Interviewer: The target is a bacterial VOC family protein: MAHLVTSIAHIGIRVHDLTRAEAFYALLGFEHVMGPVGPEPVAIISHPAGIEINLVLNAPAADTPNVLMDVPVKKPGITHFALRVTDLEAVQALLEGAGVTVTEGPINFPNGGRAFFVRDPDGNVVELNWAPKAAS

The starting binder is an antibody Fv: VH: EVQLVQSGAEVKKPGASVKVSCKASGYTFTVRPMHWVRQAPGQGLEWIGYILPGSGEATYRRKFQGRVTMTADTSTSTVYMELSSLRSEDTAVYYCARLYTSPDGGSYWGQGTLVTVSS VL: DVQVTQSPSSLSASVGDRVTITCRSSQSLYYPNLGSVLSWYLHKPGKAPQLLIYEVSNRASGVPDRFSGSGSGTDFTLTISSLQPEDFATYYCQQRRYFPTTFGQGTKVEIK

Here is the predicted structure of the unmutated complex.
């Protein structure tokens, strides 16, 4: 019998400016697929590796802080999402060359993995994550 | 305001390579993918792949993997598509395109480049 | 790859006729609660393709209102309510829901 849950379908993130958000995620290989549509509204961006992001466009005006990560009281919630990359140094150079600031890291994990963190233009936290190949 | 201007027609022999250019203006070149689409005589539109000019990474339809290379030169806002090991079936008009994107819903295409492969 | 198949392959019609072209997808193009991702293009020899309809039913800028699109999921229709002399061309549907993007084989509309 097949498992009822098979994969992550998409990640939803709230942004207030579609053009700015799409420009950021385009650096990481995402392209616009659909929208804005629906009552929120939503635009969909997609990566050829099968990653989908729903950009939820009902955020308040610019300069709204990240209500989870940028407040003194730590509340439960989704703090970030991570994108697996093939070359951490190359993606860091790409992002920094485009004016994106590394906000944390690079961090070395005990398993040999490495990661760094950035913010999208709306303050959503994105981790760029490299993992060593598994021993066979 | 968005313009995509392609290089001129080419005539090639089987086994050769062709490199078609597409110069972009009127938008921020590095943050939008550039697609390539072709149409052979009597055939429909066929998607080849795209390049992300900011990273230089390209993704190709499986049929073209190993024969196509896309590159970008950000200093001139120009993308290139090179197709190698040409066959007569590669005779086509080749288009660069910025496909539908938010917010304006626009689709922008180059004028097309005829590539003729004949012995 | 997701296949999109158009019907008919060609048709002949007179100016003023209502023309209907269908596009059928091998997989649903529907994003739940958001809609389907299908576009229609017009292509004339010697010209670049021109976007007519995006997201099933939205007309691109400058496209006359005689062009309309409908459908959902796997079945989509382009309608030209009153064919004009400038409308004879080949029409293509395109799906962008799934990588890689694919075009239909085309429908040639000829003036009788």
């Amino acid at each position: 019998m097949a498992h009822l849950v098979t994969s992550i379908a998409h990640i939803g993130i709230r942004v207030h400016d579609l053009t700015r958000a799409e420009a950021f995620y385009a650096l990481l290989g995402f392209e616009h697929v659909m929208g804005p549509v629906g009552p929120e509204p939503v635009a969909i961006i997609s990566h050829p590796a099968g990653i989908e992001i729903n950009l939820v466009l009902n955020a308040p005006a610019a300069d709204t802080p990240n209500v989870l990560m940028d407040v003194p009281v730590k509340k439960p919630g989704i703090t970030h999402f991570a994108l697996r990359v093939t070359d951490l140094e190359a993606v860091q150079a790409l992002l920094e060359g485009a004016g994106v600031t590394v906000t944390e890291g690079p961090i070395n994990f005990p398993n040999g993995g490495r990661a760094f963190f950035v913010r999208d233009p709306d303050g959503n936290v994105v981790e760029l994550n490299w993992a060593p190949k598994a021993a066979s | 305001e968005v313009q995509l201007v392609q290089s001129g027609a080419e005539v090639k022999k089987p086994g050769a390579s062709v490199k078609v250019s597409c110069k972009a203006s009127g938008y921020t070149f590095t943050v939008r993918p550039m697609h390539w689409v072709r149409q052979a005589p009597g055939q429909g539109l066929e998607w080849i792949g795209y390049i992300l000019p900011g990273s230089g990474e390209a993704t190709y339809r499986r049929k073209f993997q190993g024969r196509v290379t896309m590159t970008a030169d950000t200093s001139t806002s120009t993308v290139y598509m090179e197709l190698s090991s040409l066959r007569s079936e590669d005779t086509a008009v080749y288009y660069c395109a910025r496909l539908y994107t938010s917010p304006d819903g626009g689709s922008y295409w180059g004028q097309g480049t005829l590539v003729t492969v004949s012995s | 790859d997701v296949q999109v198949t158009q019907s008919p392959s060609s048709l002949s019609a007179s100016v003023g006729d209502r023309v209907t072209i269908t596009c059928r997808s091998s997989q649903s193009l529907y994003y739940p609660n958001l809609g389907s991702v299908l576009s229609w293009y017009l292509h004339k020899p010697g010209k670049a393709p021109q976007l007519l309809i995006y997201e099933v039913s939205n007309r691109a800028s400058g496209v006359p209102d005689r062009f309309s699109g409908s459908g959902s999921g796997t079945d989509f229709t382009l309608t030209i309510s009153s064919l004009q002399p400038e409308d004879f061309a080949t029409y293509y549907c395109q799906q962008r829901r799934y990588f890689p993007t694919t075009f239909g084989q085309g429908t040639k509309v000829e003036i009788k």

Where do they meet?

Designer: The Fv covers target strands carrying E31 to M34, I44 and E52, nearby loops including P48, and a helical edge around A23 and A26. VL R96 and R97 form salt bridges with target E31 and E52, respectively, while CDR-L1 lies on a largely hydrophobic patch. Numbering is sequential along each chain. All structures and effects here are computed, not measured.

Interviewer: What happens with VH R32->H and VH Y100->F together?

Designer: Predicted binding is reduced, so the start remains the baseline. VH R32, in CDR-H1, only grazes target E22 and A23, while VH Y100, in CDR-H3, rests on target H32 and hydrogen bonds to the G35 backbone. Losing the tyrosine hydroxyl may matter, but the mutant has no reliable pose to show it.

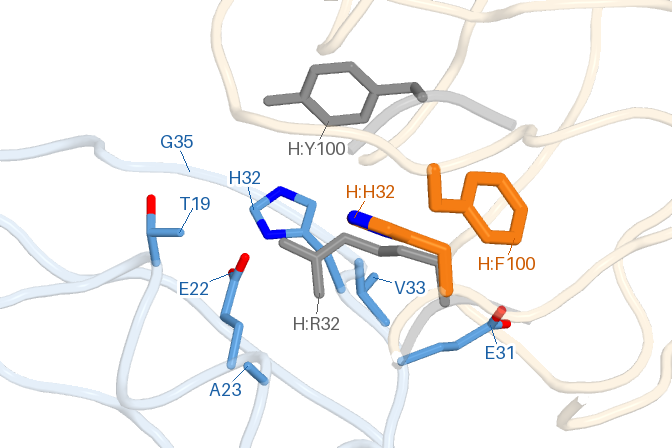
VH R32->H and Y100->F overlaid on the baseline pose, old side chains gray and new ones orange, with target residues including E22, A23, H32 and G35 in blue. Each close-up shows one of several predicted models, with close polar atoms joined by dashes; the text goes by what most predictions agree on, which may be fewer bonds.

Interviewer: And VL E55->Y, in CDR-L2?

Designer: The calculation disfavors it. The glutamate lies against target M34 and hydrogen bonds to the G35 backbone. A bulky ring may fit poorly there, though the mutant's placement is uncertain.

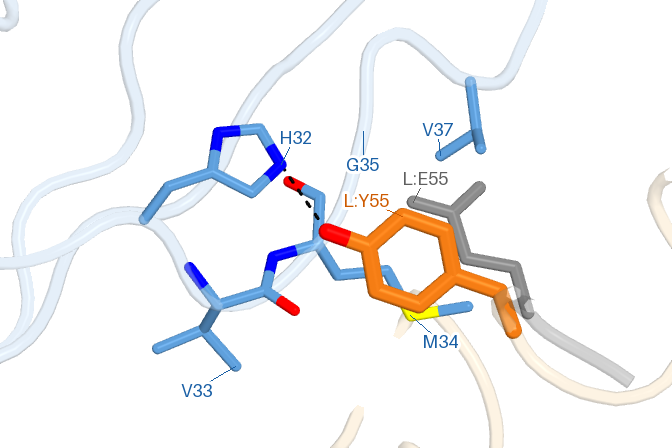
VL E55->Y beside target M34 and G35.

Interviewer: What about VH T101->Q with VL Y31->N?

Designer: The modelled interaction gets weaker. VH T101, in CDR-H3, just brushes target H32, whereas VL Y31, in CDR-L1, contacts target I44 and hydrogen bonds to E52. The lost ring seems the likelier cause, but there is no dependable structure, and this mutant cannot separate the changes.

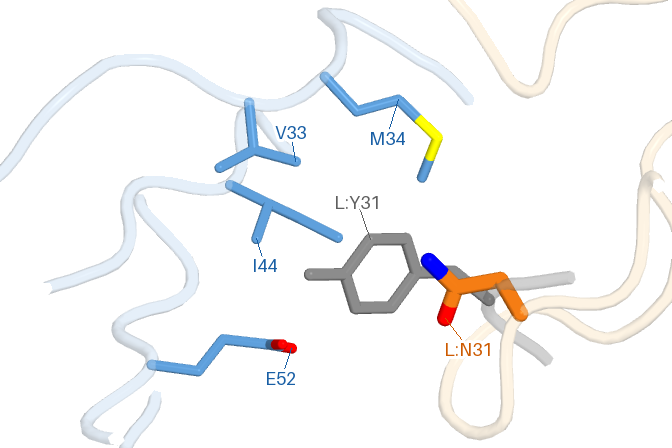
VL Y31->N near target I44 and E52.

Interviewer: Suppose CDR-L1 takes VL Y31->R and VL S36->R.

Designer: That mutant underperforms in silico. It gives up the tyrosine at target I44 and E52, and a serine that hardly reaches target M34. Two positive charges may suit this greasy patch poorly despite the nearby glutamate, although their contacts cannot be assigned.

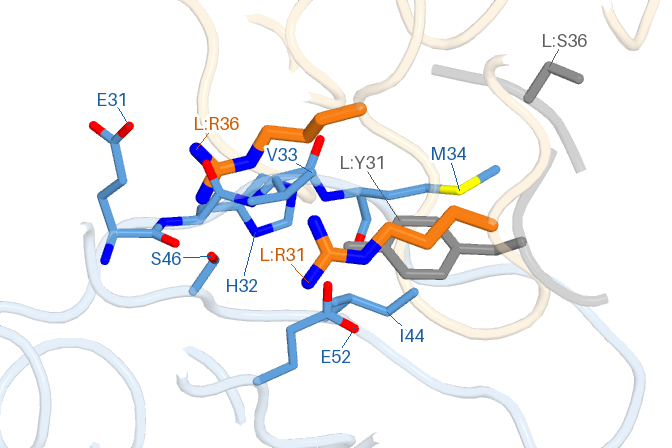
VL Y31->R and S36->R overlaid on the baseline pose near target M34, I44 and E52.

Interviewer: How does VH P33->F fare?

Designer: Predicted binding is greatly improved, and this becomes the baseline. The CDR-H1 proline meets only target E31, while phenylalanine also reaches A26, G29 and F30. VH L52 shifts from target G29 to A26. The large ring plausibly fills space between helix and strand that proline leaves empty.

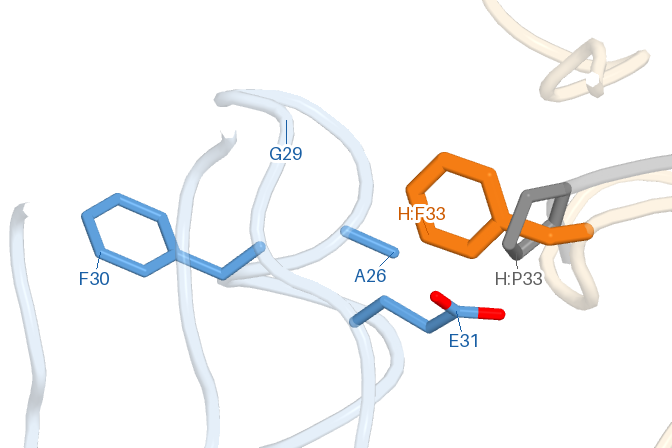
VH P33->F with target A26, G29, F30 and E31.

Interviewer: From there, what does VH S55->Y do?

Designer: Predicted binding is essentially unchanged, so serine stays. This CDR-H2 position already touches target L94, and tyrosine adds target L27 and A98. The contacts do not explain why the extra coverage brings no benefit.

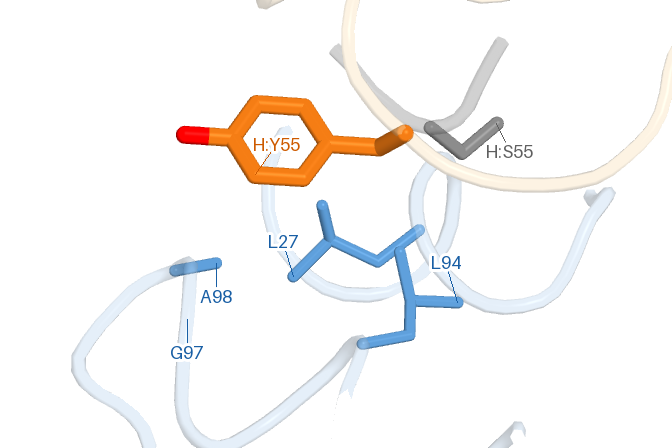
VH S55->Y near target L27, L94 and A98.

Interviewer: And VL Y31->N by itself?

Designer: The modelled interaction gets much weaker. In this baseline the tyrosine lies against target M34, I44 and E52. Asparagine scarcely reaches I44, and VL V37 loses its contact with target V33. A short polar side chain appears unable to cover the patch.

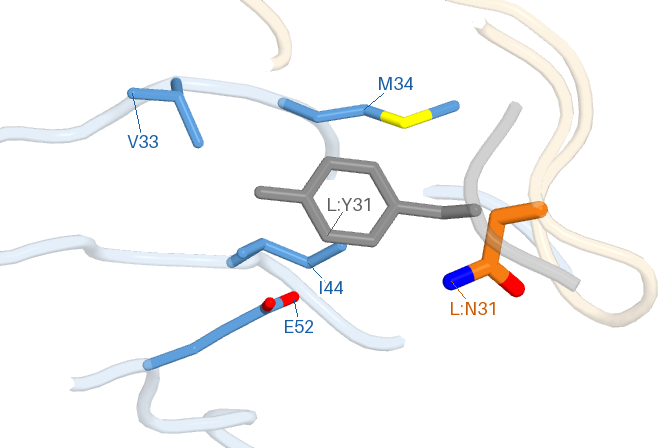
VL Y31->N with target V33, M34, I44 and E52.

Interviewer: What of VH F33->L plus VL E55->I?

Designer: The pair is strongly disfavored by the calculation, with no trustworthy pose. It removes both the ring against target A26 and G29 to E31, and the carboxylate that bonds to the target G35 backbone. Either loss could be responsible.

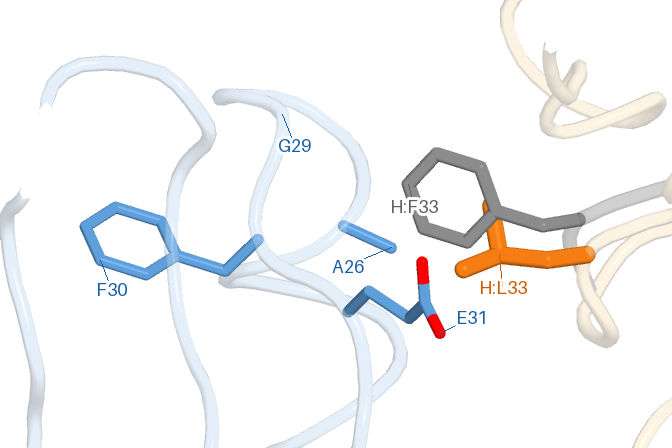
VH F33->L beside target A26, G29, F30 and E31.

Interviewer: How about VH Y100->F with VL Y31->D?

Designer: Predicted binding is sharply reduced. VH Y100 only skims target H32 in this baseline, so suspicion falls on exchanging the VL ring for a negative charge near target I44 and acidic E52. That is an inference, since the changes come together and the mutant cannot be placed reliably.

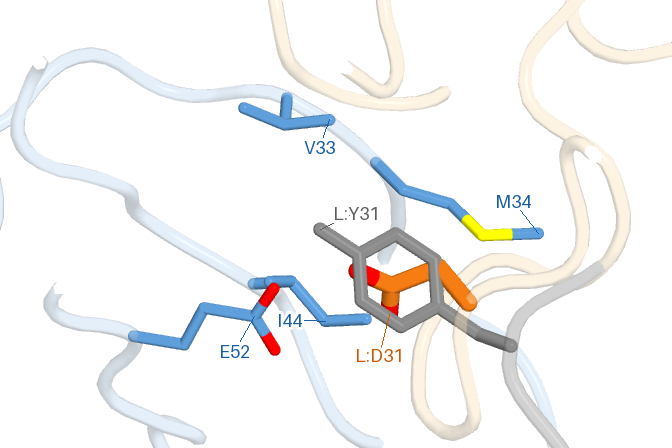
VL Y31->D overlaid on the baseline pose near target M34, I44 and E52.

Interviewer: And VL E55->H with VL R97->D?

Designer: This underperforms badly in silico. Besides altering the partner of target M34 and G35, it reverses the CDR-L3 charge that pairs with target E52. Repulsion in place of a salt bridge is plausible, but the new geometry is unresolved.

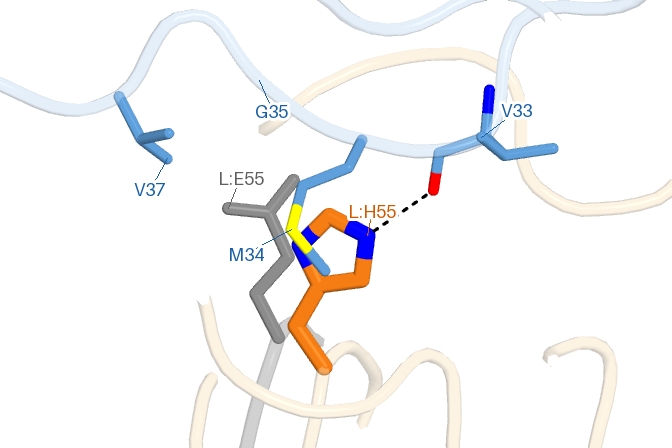
VL E55->H near target M34 and G35.

Interviewer: What does VL L34->I do in CDR-L1?

Designer: The calculation has no real preference, and the baseline keeps leucine. Both isomers contact target V37, V42 and I44. Isoleucine adds target M34 while VL V37 loses target V33, which may be an even trade.

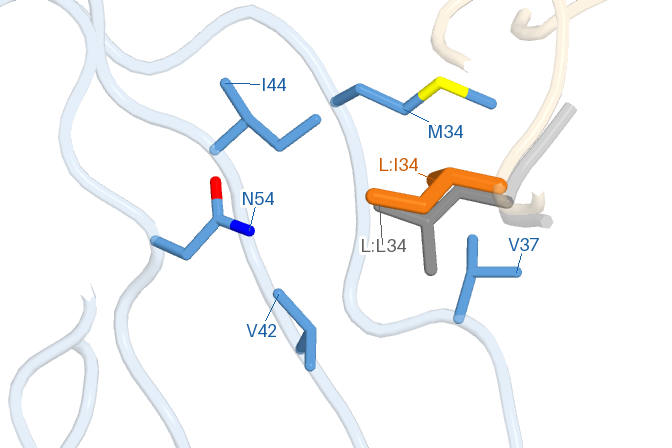
VL L34->I among target M34, V37, V42 and I44.

Interviewer: Take VH F33->I together with VH Y100->F.

Designer: The modelled interaction becomes far weaker. Isoleucine retains only target E31, as proline does in the start, and VH F100 remains marginal near target E31 and H32. VH V31 gains target L27, but VH Y50, VH L52 and VL L34 lose target E31, A26 and V42, respectively. The shorter reach at VH 33 probably contributes, though it is not isolated here.

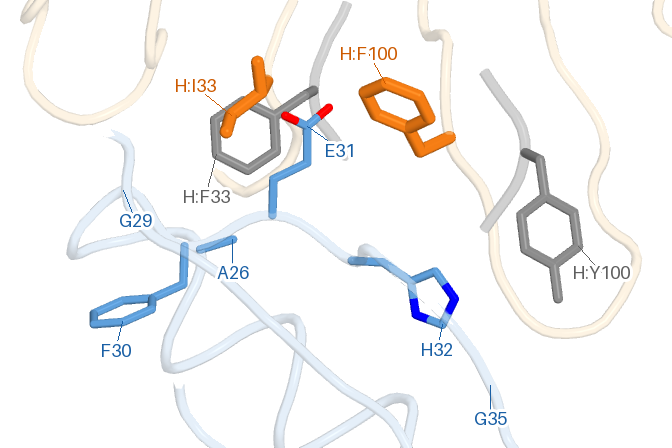
VH F33->I and Y100->F with target A26, F30, E31 and H32.

Interviewer: What about VL E55->H alone?

Designer: Predicted binding is reduced. Histidine keeps the contact with target M34 and the hydrogen bond to the G35 backbone, and even lies against G35, although VL V37 loses target V33. The contacts offer no clear explanation.

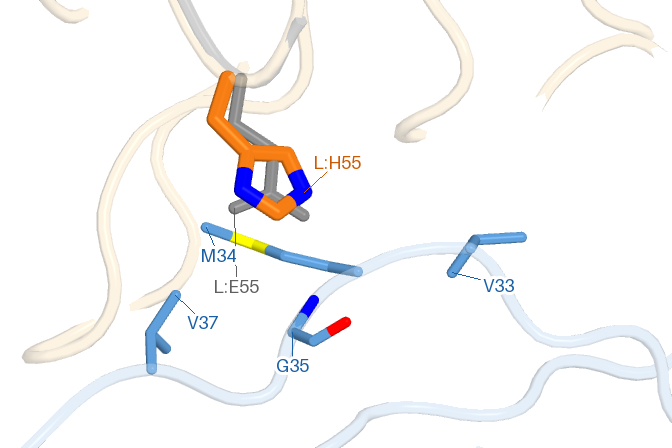
VL E55->H with target V33, M34, G35 and V37.

Interviewer: And VL F99->M, in CDR-L3?

Designer: It is disfavored by the calculation. Phenylalanine sits against target P48, which methionine only brushes. Flat aromatic faces pair well with proline rings, and a flexible chain probably makes a poorer match.

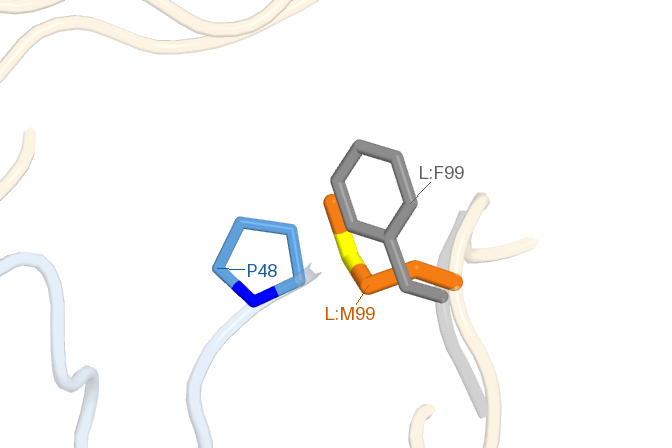
VL F99->M beside target P48.

Interviewer: How do VL Y31->F and VL L34->F fare together?

Designer: The modelled interaction gets stronger, and both join the baseline. VL F31 keeps target M34 and I44 and trades E52 for V33, a contact VL V37 loses. VL F34 keeps target V37, V42 and I44 and adds M34. Two nonpolar rings may cover this hydrophobic surface better, but neither change can be credited alone.

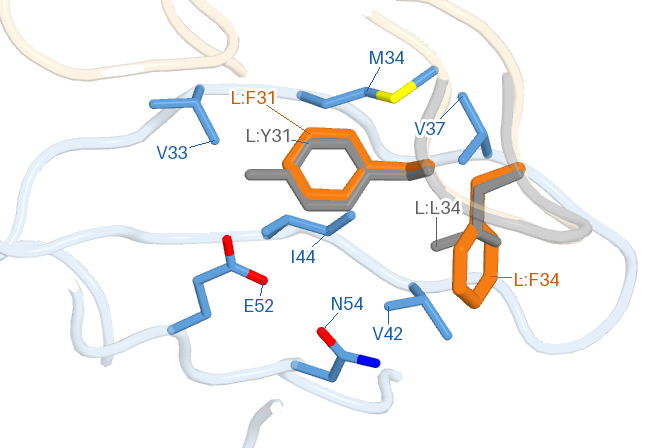
VL Y31->F and L34->F with target V33, M34, V37, V42, I44 and E52.

Interviewer: What happens with VH F33->D?

Designer: Predicted binding is greatly reduced, so phenylalanine stays. Aspartate removes the ring from target A26, G29 and F30 and would put a negative charge near target E31. Both could hurt, though no credible pose emerges.

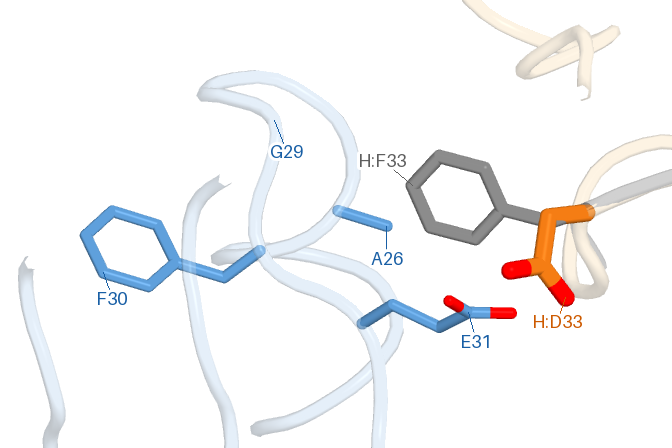
VH F33->D overlaid on the baseline pose near target A26, G29, F30 and E31.

Interviewer: Which design comes out best overall?

Designer: The one carrying VH P33->F, VL Y31->F and VL L34->F. It far outperforms the start in silico, and its interface is predicted with moderate confidence.

Its sequence is: VH: EVQLVQSGAEVKKPGASVKVSCKASGYTFTVRFMHWVRQAPGQGLEWIGYILPGSGEATYRRKFQGRVTMTADTSTSTVYMELSSLRSEDTAVYYCARLYTSPDGGSYWGQGTLVTVSS VL: DVQVTQSPSSLSASVGDRVTITCRSSQSLYFPNFGSVLSWYLHKPGKAPQLLIYEVSNRASGVPDRFSGSGSGTDFTLTISSLQPEDFATYYCQQRRYFPTTFGQGTKVEIK

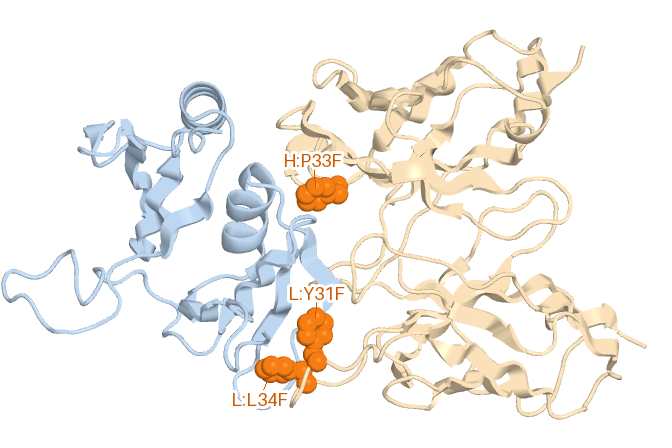
The whole final complex, target pale blue and binder pale orange, with side chains that differ from the start as orange spheres.

Interviewer: So what does this target want from a binder?

Designer: The predictions favor aromatic rings in three places: VH 33 against target A26 and G29 to E31, VL 31 and 34 over the hydrophobic patch around target M34 and I44, and VL 99 on target P48. Phenylalanine serves at each, with the clearest evidence at VH 33.

Around them, the favored design keeps VL E55 at the target G35 backbone, VL R97 at target E52, and VL R96 and VH H35 at target E31, though those last two binder residues are never varied. The calculations argue against smaller side chains at VH 33, short polar or charged ones at VL 31, replacing VL E55, and acids facing the target's glutamates. Extra bulk at VH 55 brings no predicted gain.